# Side-chain swaps in a minibinder against a Cellvibrionaceae response regulator

The target was a response regulator from Cellvibrionaceae.

Target sequence: MQTALVIEDNEMMAQALIGYLQKAFTGMAVSHCGSLAEARVSLADRQPNIVLLDLGLPDGNGTQLFVENYLNKVAWVIVVTIFDDEEHLFSALRAGASGYLLKDETDQRFIEALQGIVAGRPPLSPVIARAMMQHFRPKPLSSSLSPRELELLQLIAEGCSVRLAAEQMGLATNTAAGYLKAIYQKLQVNSRAEVTRKAVELGLVRSTPP

Starting minibinder sequence: SMKFAFELFKSFMEQYGDQYSEQQLIDIETFFSKMIIENYKQKKKNNGDDGEEIEKEKKYLIRRMIRTLIRVLKRKQ

The predicted pose of the binder on its target:
Amino acid sequence: MQTALVIEDNEMMAQALIGYLQKAFTGMAVSHCGSLAEARVSLADRQPNIVLLDLGLPDGNGTQLFVENYLNKVAWVIVVTIFDDEEHLFSALRAGASGYLLKDETDQRFIEALQGIVAGRPPLSPVIARAMMQHFRPKPLSSSLSPRELELLQLIAEGCSVRLAAEQMGLATNTAAGYLKAIYQKLQVNSRAEVTRKAVELGLVRSTPP
Amino acid sequence: SMKFAFELFKSFMEQYGDQYSEQQLIDIETFFSKMIIENYKQKKKNNGDDGEEIEKEKKYLIRRMIRTLIRVLKRKQ
Repeated sequence: MQTALVIEDNEMMAQALIGYLQKAFTGMAVSHCGSLAEARVSLADRQPNIVLLDLGLPDGNGTQLFVENYLNKVAWVIVVTIFDDEEHLFSALRAGASGYLLKDETDQRFIEALQGIVAGRPPLSPVIARAMMQHFRPKPLSSSLSPRELELLQLIAEGCSVRLAAEQMGLATNTAAGYLKAIYQKLQVNSRAEVTRKAVELGLVRSTPP
Repeated sequence: SMKFAFELFKSFMEQYGDQYSEQQLIDIETFFSKMIIENYKQKKKNNGDDGEEIEKEKKYLIRRMIRTLIRVLKRKQ
């Protein structure tokens, strides 16, 4: 018999989670705890196959169960939470969680994520990857362009040919072509259409109508 | 778990990897490899009899992480 434990203090949410488990896994026996204290008693008595664990419980943080070794023999510990920030995510990951689902997922997405356990696939809300940008900040591309490169980029985005842009900047055409090559390299683009689109996307220039 | 760390890394790299420099992508791979190793050590401590299978999983997932990194780096070139 496959068994699960839901650790969640909100009764309405707990009943939803029980339903999701039963829909994902026919015949699953599901128990429920509303606190850390109840969870410690239940986990000391028996080891379920799956635990759905809320982090915010009335008597503390649900990750305490990992530190206290109540969960180390549970095959699947899935954090289910409102918290979508990187600090909570990485805390759960370091503690040994097997997955991370947000409470605002639709019923269908929740059930499908849980069903992935059969294939050995960790349940993971798709938006959680974005939270990692709080930890891994991307570099700004605009800071790498020189003033002359920005001037040329503006003229190209306005529709100037390289020759006309060079003329307006007081440069030889081959010198302006060299600047444009450097812009392509710095913006990681391969065509004029790409460079214009990238420049508008980054707010370096205004959009140019066709 | 090791699988969770890998899937989080893969999802992040596939969705957002283009926004990072090559060195940042290498650093991100290193960060998640360390998490896999941390999870490996915990799992091995708890399941001593299965040490060889747990090590095979670790090696497999780190290989997949490196392939993901290389794929993203090639996309930027």

All structures and effects on binding described here were computed, not measured.

## 1. Tyr20Asp

Swapping Tyr20 of the starting binder for Asp was computed to be strongly unfavorable. This loop tyrosine had rested against the target's Phe136 and Pro138 and hydrogen-bonded to the Phe136 backbone. The mutant could not be placed reliably on the target, perhaps because a short, charged side chain could replace neither interaction. The starting design remained the running best.

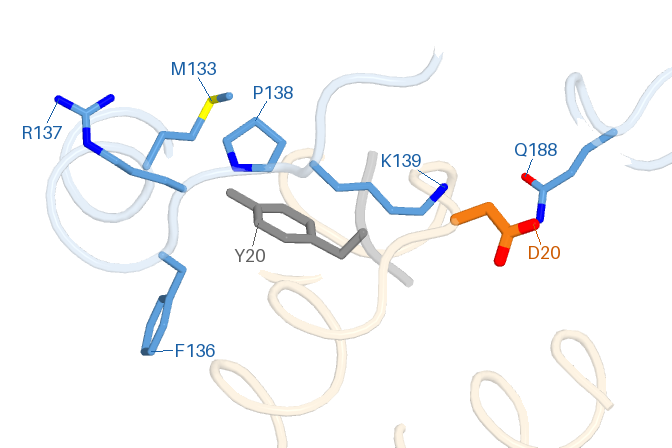
Tyr20Asp laid onto the earlier pose, with the old side chain gray, the new one orange and target residues, including Phe136 and Pro138, blue. In every panel, a dashed line is a polar contact in that particular model; a bond that most other predictions lack is treated as absent in the text.

## 2. Ile28Val and Phe32Tyr

With Ile28Val and Phe32Tyr together, predicted binding was much weaker. In the binder's second helix, Ile28 had touched target Phe136, and Phe32 had touched target Met132 and Phe136. No dependable binding mode emerged. Trimming one side chain or adding a hydroxyl to the other could have disturbed this nonpolar cluster, and both swaps were dropped.

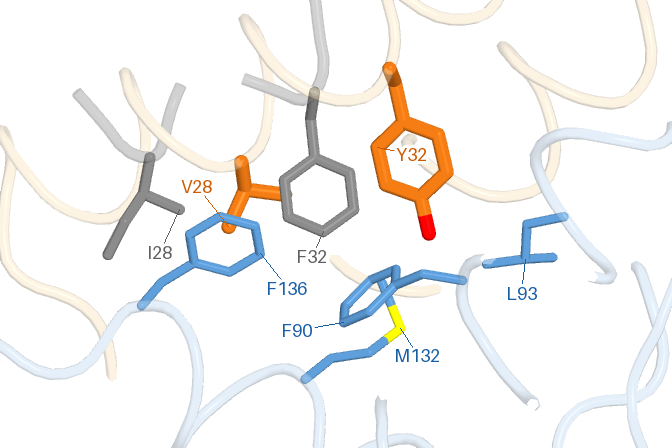
Ile28Val and Phe32Tyr with target Phe90, Leu93, Met132 and Phe136.

## 3. Glu7Ala

Glu7Ala left predicted binding about the same. Alanine kept this first-helix position's contact with target Pro122, suggesting that the charge mattered little. Binder Ser1 gained a backbone hydrogen bond with target Gly96, and binder Gln24 reached target Lys139, but the swap was not kept.

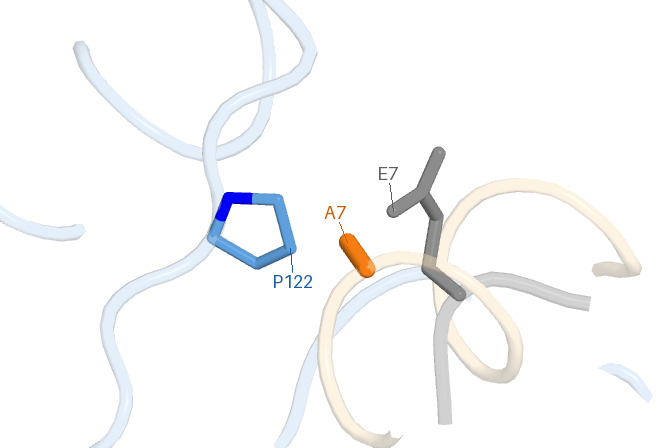
Glu7Ala beside target Pro122.

## 4. Phe32Met

The Phe32Met mutant was expected to be a weaker binder than the running best. Phenylalanine had lain against target Met132 and Phe136, whereas the mutant's placement was uncertain. Methionine is also nonpolar, so the loss of a flat, rigid ring may have been the cost. Phe32 stayed.

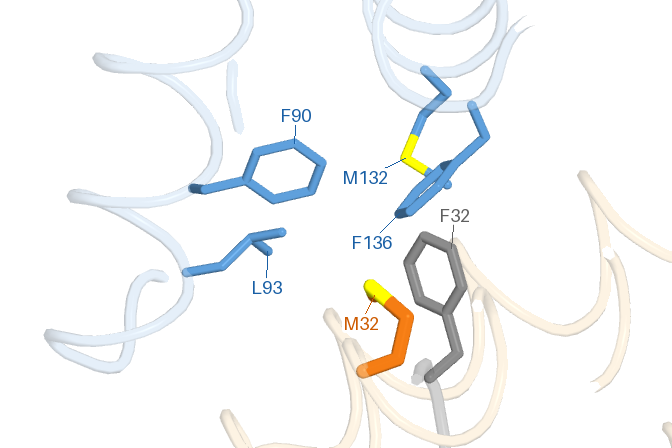
Phe32Met among target Phe90, Leu93, Met132 and Phe136.

## 5. Phe32Tyr

On its own, Phe32Tyr was predicted to impair binding severely and was discarded. No convincing complex formed, possibly because the hydroxyl was poorly accommodated near target Met132 and Phe136. Taken with the methionine result, this suggested a need for a side chain both aromatic and nonpolar. The swap was enough to account for mutant 2, although that did not show Ile28Val to be harmless.

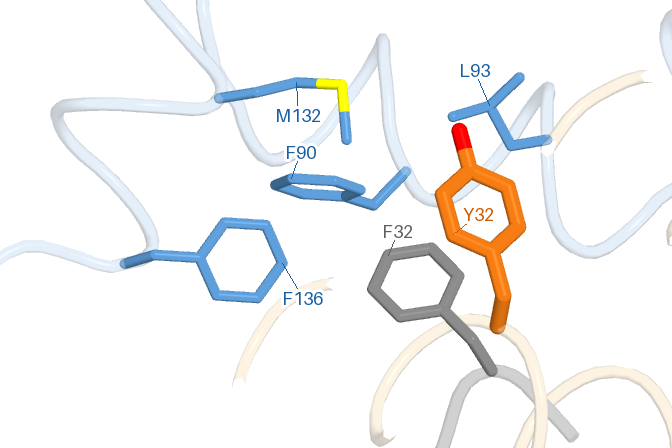
Phe32Tyr among target Phe90, Leu93, Met132 and Phe136.

## 6. Met35His and Glu38Ile

The predicted effect of Met35His with Glu38Ile was strongly negative, and neither was kept. On the second helix, Met35 had nestled against target Leu93 and Arg94, while Glu38 had no consistent partner. The mutant lacked a reliable bound structure. A polar ring may have fitted badly in place of flexible methionine, but the two effects could not be separated.

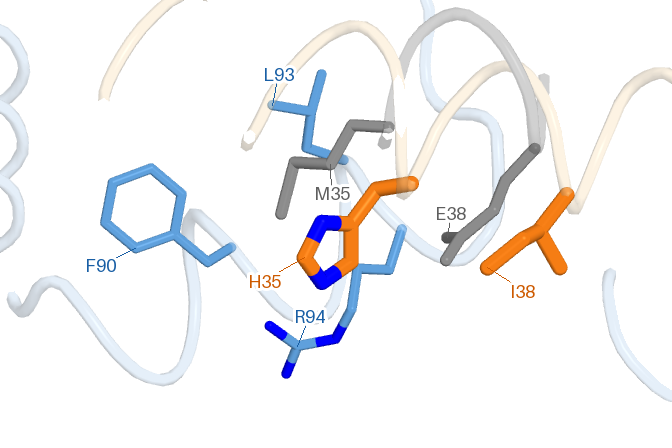
Met35His and Glu38Ile near target Phe90, Leu93 and Arg94.

## 7. Tyr16Asp

Predicted binding was weaker with Tyr16Asp, leaving the running best unchanged. The first-helix tyrosine had spanned target Ala129 and Met133, but aspartate reached only Met133, probably covering this nonpolar surface less well. Some contacts appeared elsewhere, while binder Gln24 lost its hydrogen bond to the target's Arg137 backbone and binder Phe31 lost touch with target His135.

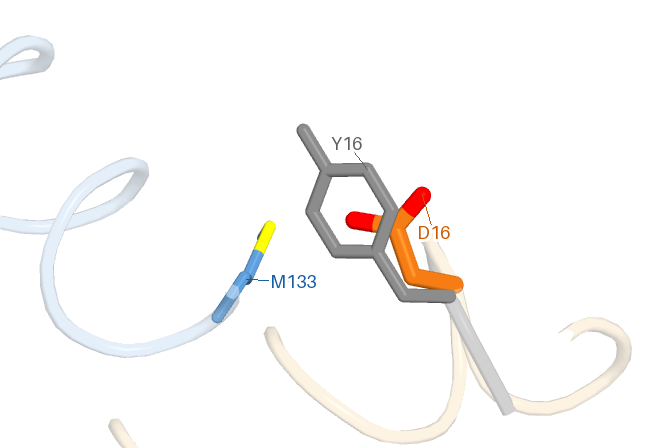
Tyr16Asp beside target Met133, with the old binder laid onto the new pose.

## 8. Gln42Arg and Asn47His

Together, Gln42Arg and Asn47His were predicted to improve binding. Neither second-helix position had engaged the target steadily before. Arg42 now hydrogen-bonded to the backbone of target Arg94, and His47 grazed target Asn72 and Lys73. Other gains included hydrogen bonds from binder Gln19 to target Lys139 and from binder Asn46 to target Lys73.

Arginine is a long hydrogen-bond donor, well suited to reaching a backbone carbonyl, although neither swap could be credited alone. This mutant became the running best.

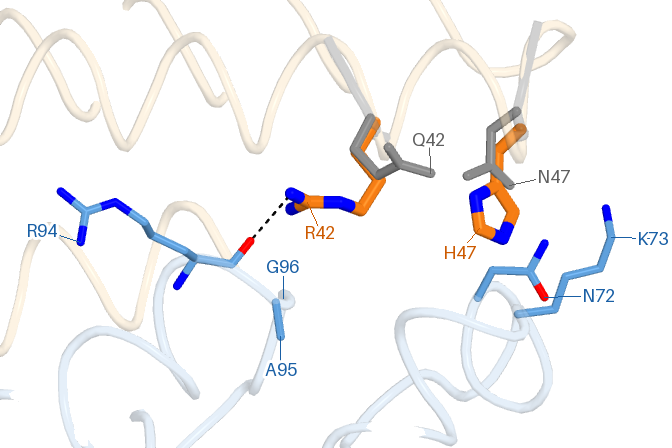
Gln42Arg and Asn47His with target Asn72, Lys73, Arg94 and Ala95.

## 9. Lys41Leu

Lys41Leu was computed to be favorable and joined the running best. Neither residue at this second-helix position made a lasting target contact, so direct interactions did not explain the result. Packing changed elsewhere: binder Phe4 traded target Leu124 for Pro122, and binder Leu8 traded target Leu89 for Leu93 and Ile128. Leucine may have acted through the binder's own fold.

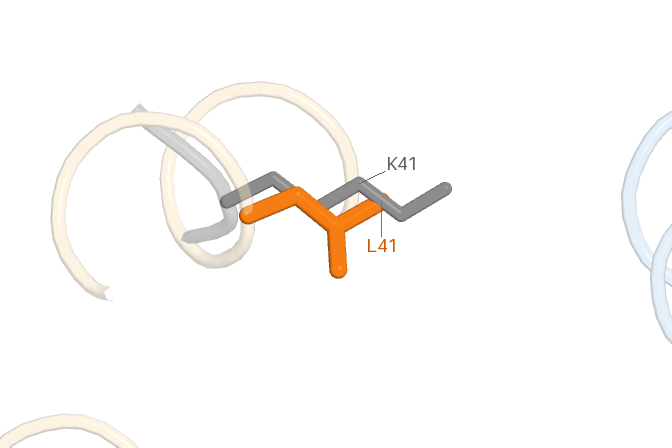
Lys41Leu, with the old binder laid onto the new pose and no target residue close enough to draw.

## 10. Ile37Phe

Ile37Phe had a negative predicted effect and was set aside. This second-helix position had no steady target partner before or after, but binder Arg42 lost a hydrogen bond that it made to the target's Ala95 backbone in the running best. The bulkier ring might have nudged the helix, though the contacts did not establish a cause.

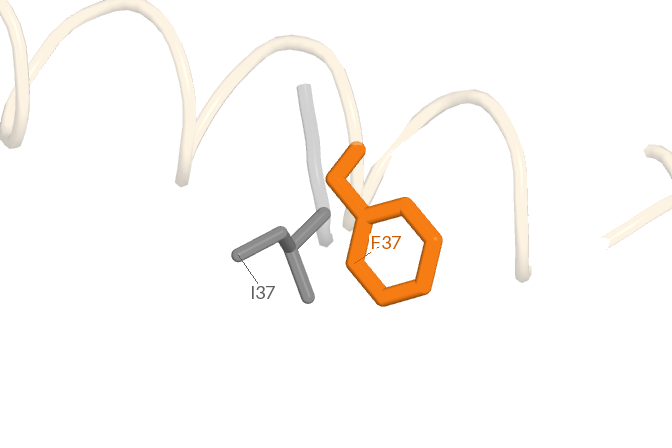
Ile37Phe, with the old binder overlaid on the new pose and no target residue within drawing range.

## 11. Ile26Val and Ile28Val

The mutant carrying Ile26Val and Ile28Val was expected to be a much weaker binder and was not retained. Position 26, also on the second helix, still had no regular target contact, and Val28 still met target Phe136. Binder Tyr16 lost contact with target Leu124, but that hardly explained so large an effect. Valine is smaller and less suited to helices than isoleucine, so either swap could have loosened the structure.

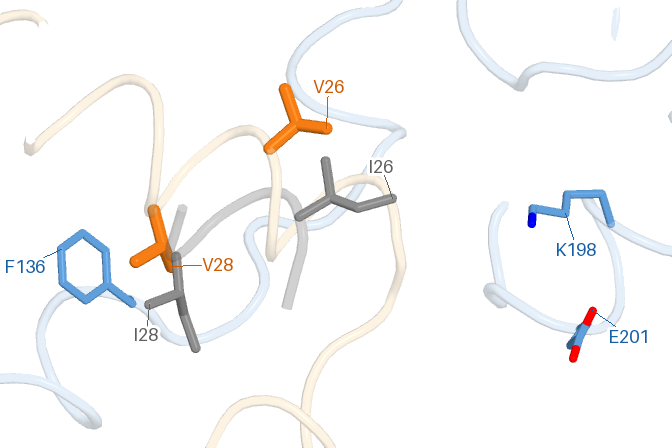
Ile26Val and Ile28Val with target Phe136, Lys198 and Glu201.

## 12. Phe12Trp and Arg42Ile

Combining Phe12Trp with Arg42Ile was computed to be unfavorable. On the first helix, tryptophan kept phenylalanine's contacts with target Met132 and Met133 and added Ala129. Ile42 only brushed target Arg94 and Ala95, without arginine's hydrogen bonds to their backbone. The binder also shifted, and its Leu8 lost contact with target Leu93. The added bulk, the missing hydrogen bonds or both could have been responsible, and neither swap went forward.

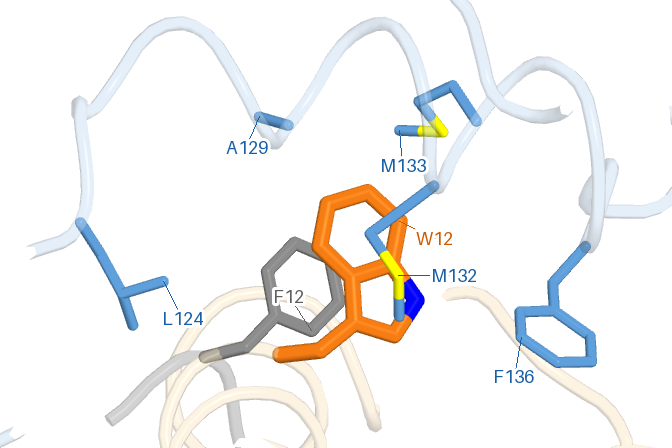
Phe12Trp with target Leu124, Ala129, Met132, Met133 and Phe136.

## 13. Phe4Asp

Phe4Asp made predicted binding far weaker. The first-helix ring had sat against target Leu93, Pro122 and the stretch from Ala97 to Tyr100. With aspartate, no trustworthy placement was found. Removing broad packing and bringing a charge to a largely nonpolar site were both likely to be costly, and Phe4 was retained.

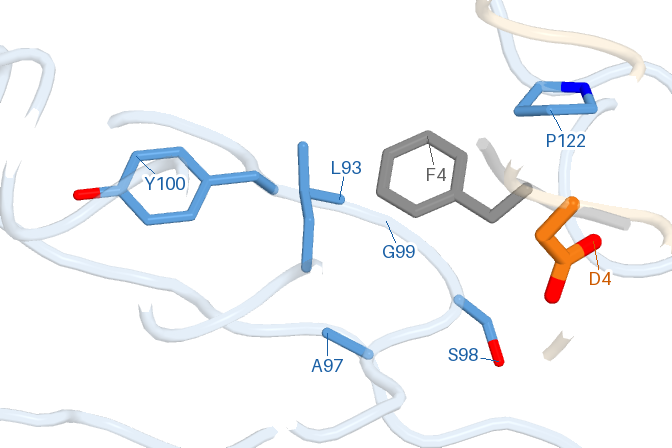
Phe4Asp with target Leu93, Ala97, Ser98, Gly99, Tyr100 and Pro122.

## 14. Phe31Tyr

Predicted binding was stronger with Phe31Tyr, which entered the running best. The second-helix ring kept its contacts with target Phe90, His135 and Phe136 and gained a hydrogen bond to target Arg94. Binder Gln24 also picked up target Lys139. The contrast with neighboring Phe32Tyr suggested that an added hydroxyl paid off where it could reach a polar partner without disrupting the ring's packing.

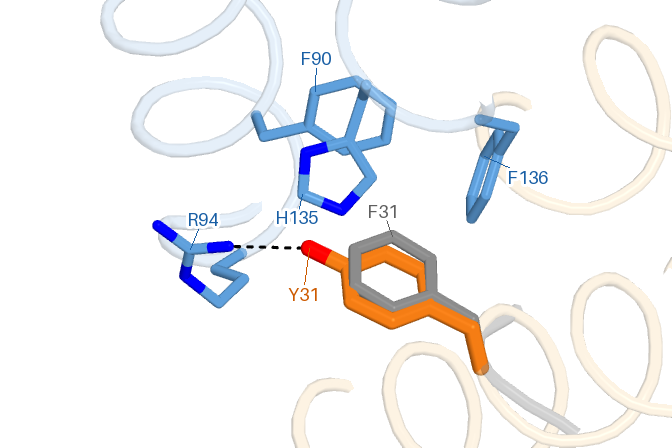
Phe31Tyr with target Phe90, Arg94, His135 and Phe136, the old binder laid onto the new pose.

## 15. Asp18Trp

Asp18Trp was predicted to impair binding greatly and was dropped. Asp18, in the first helix, had held no persistent target contact, yet the mutant had no well-defined binding mode. The contacts offered no explanation; exchanging a small charged residue for a large aromatic one may have disturbed the binder itself.

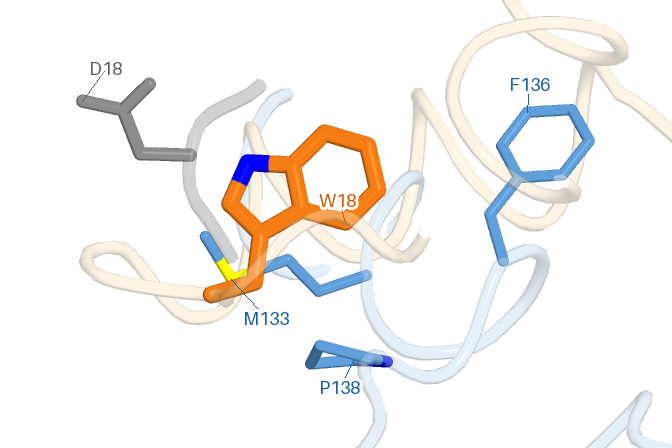
Asp18Trp laid onto the earlier pose, with target Met133, Phe136 and Pro138.

## 16. Gln19Asn

Gln19Asn was computed to be roughly neutral, so the running best stood. At the end of the first helix, glutamine had skimmed target Met133, Pro138 and Lys139, and asparagine still skimmed Pro138 and Lys139. Shortening an amide side chain with such light contacts apparently cost little.

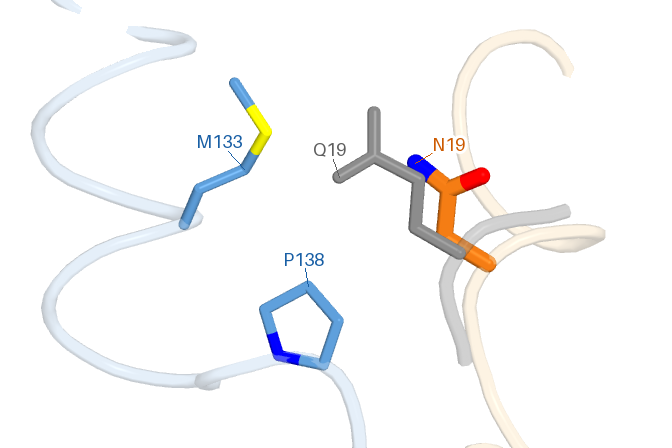
Gln19Asn near target Met133 and Pro138.

## 17. Leu8Ser and Arg42Gln

For Leu8Ser with Arg42Gln, the predicted effect was sharply negative. Leu8, in the first helix, had fitted against target Leu93, Leu124 and Ile128, while Arg42 had bonded to the target's Arg94 backbone. The mutant could not be positioned with confidence and was rejected. Small, polar serine seemed a poor match for that aliphatic patch, but losing arginine could also have contributed.

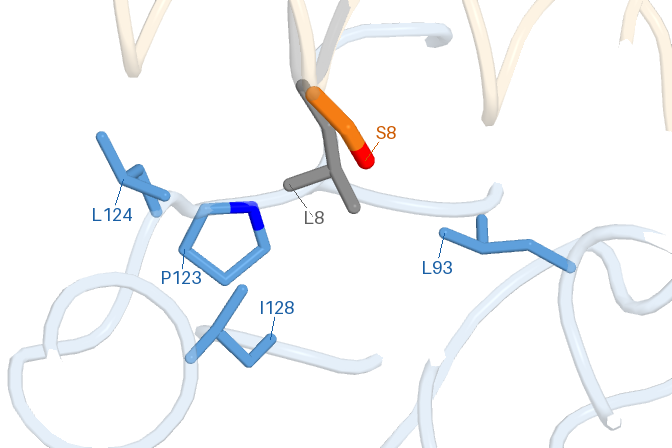
Leu8Ser laid onto the earlier pose, with target Leu93, Pro123, Leu124 and Ile128.

## 18. Met35Ile

Met35Ile was expected to give a far weaker binder and was not adopted. Methionine had contacted target Phe90, Leu93 and Arg94, whereas isoleucine kept only Leu93. A new salt bridge between binder Glu38 and target Arg94 did not compensate. The site seemed to favor a long, flexible, unbranched side chain, which neither isoleucine nor the earlier histidine supplied.

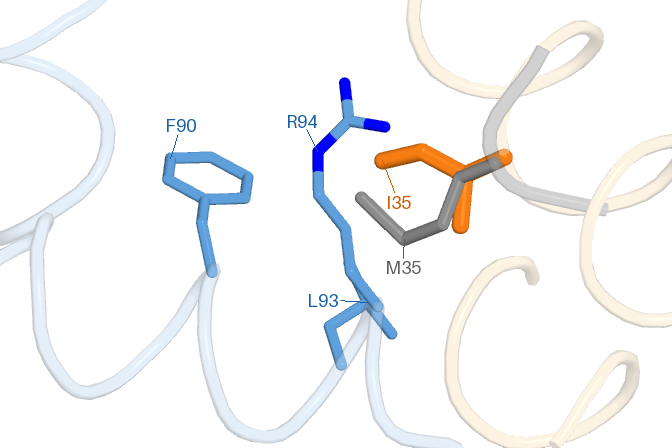
Met35Ile beside target Phe90, Leu93 and Arg94.

## The resulting design

The overall best was mutant 14, carrying Phe31Tyr, Lys41Leu, Gln42Arg and Asn47His. Its predicted binding was much stronger than that of the starting design, and its interface was modelled with confidence.

Final sequence: SMKFAFELFKSFMEQYGDQYSEQQLIDIETYFSKMIIENYLRKKKNHGDDGEEIEKEKKYLIRRMIRTLIRVLKRKQ

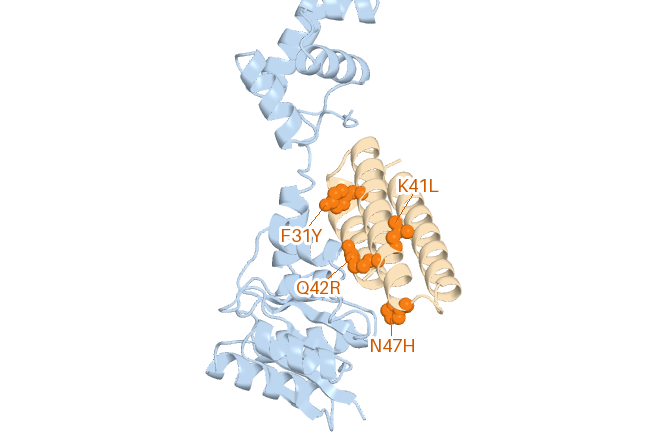
The whole final complex, with the target pale blue, the binder pale orange and side chains that differ from the start as orange spheres.

## What this target wants from a binder

The predictions favored a closely fitted hydrophobic core. On the binder's first helix, that meant an aromatic Phe4 against target Leu93, Tyr100 and Pro122, an aliphatic Leu8 against target Leu93, Leu124 and Ile128, and the rings of Phe12 and Tyr16 around target Met133. Target Phe136 was surrounded by binder Tyr20, Ile28, Tyr31 and Phe32, with a plain nonpolar ring preferred at position 32. Binder position 35 did best with methionine's flexible reach.

Around that core, the predictions favored hydrogen bonds to target Arg94, from tyrosine at binder position 31 and, through the target backbone, from arginine at 42, although arginine's gain was seen only alongside binder His47. Binder Leu41 helped without a steady target contact, and positions 7 and 19 tolerated the smaller residues tried.

The predictions argued against aspartate in place of the binder's rings at 4, 16 and 20, tyrosine or methionine at 32, and isoleucine at 35. They also disfavored shortening Ile26 and Ile28 together and placing bulky aromatics at 18 or 37, so a position without target contacts was not necessarily free to change.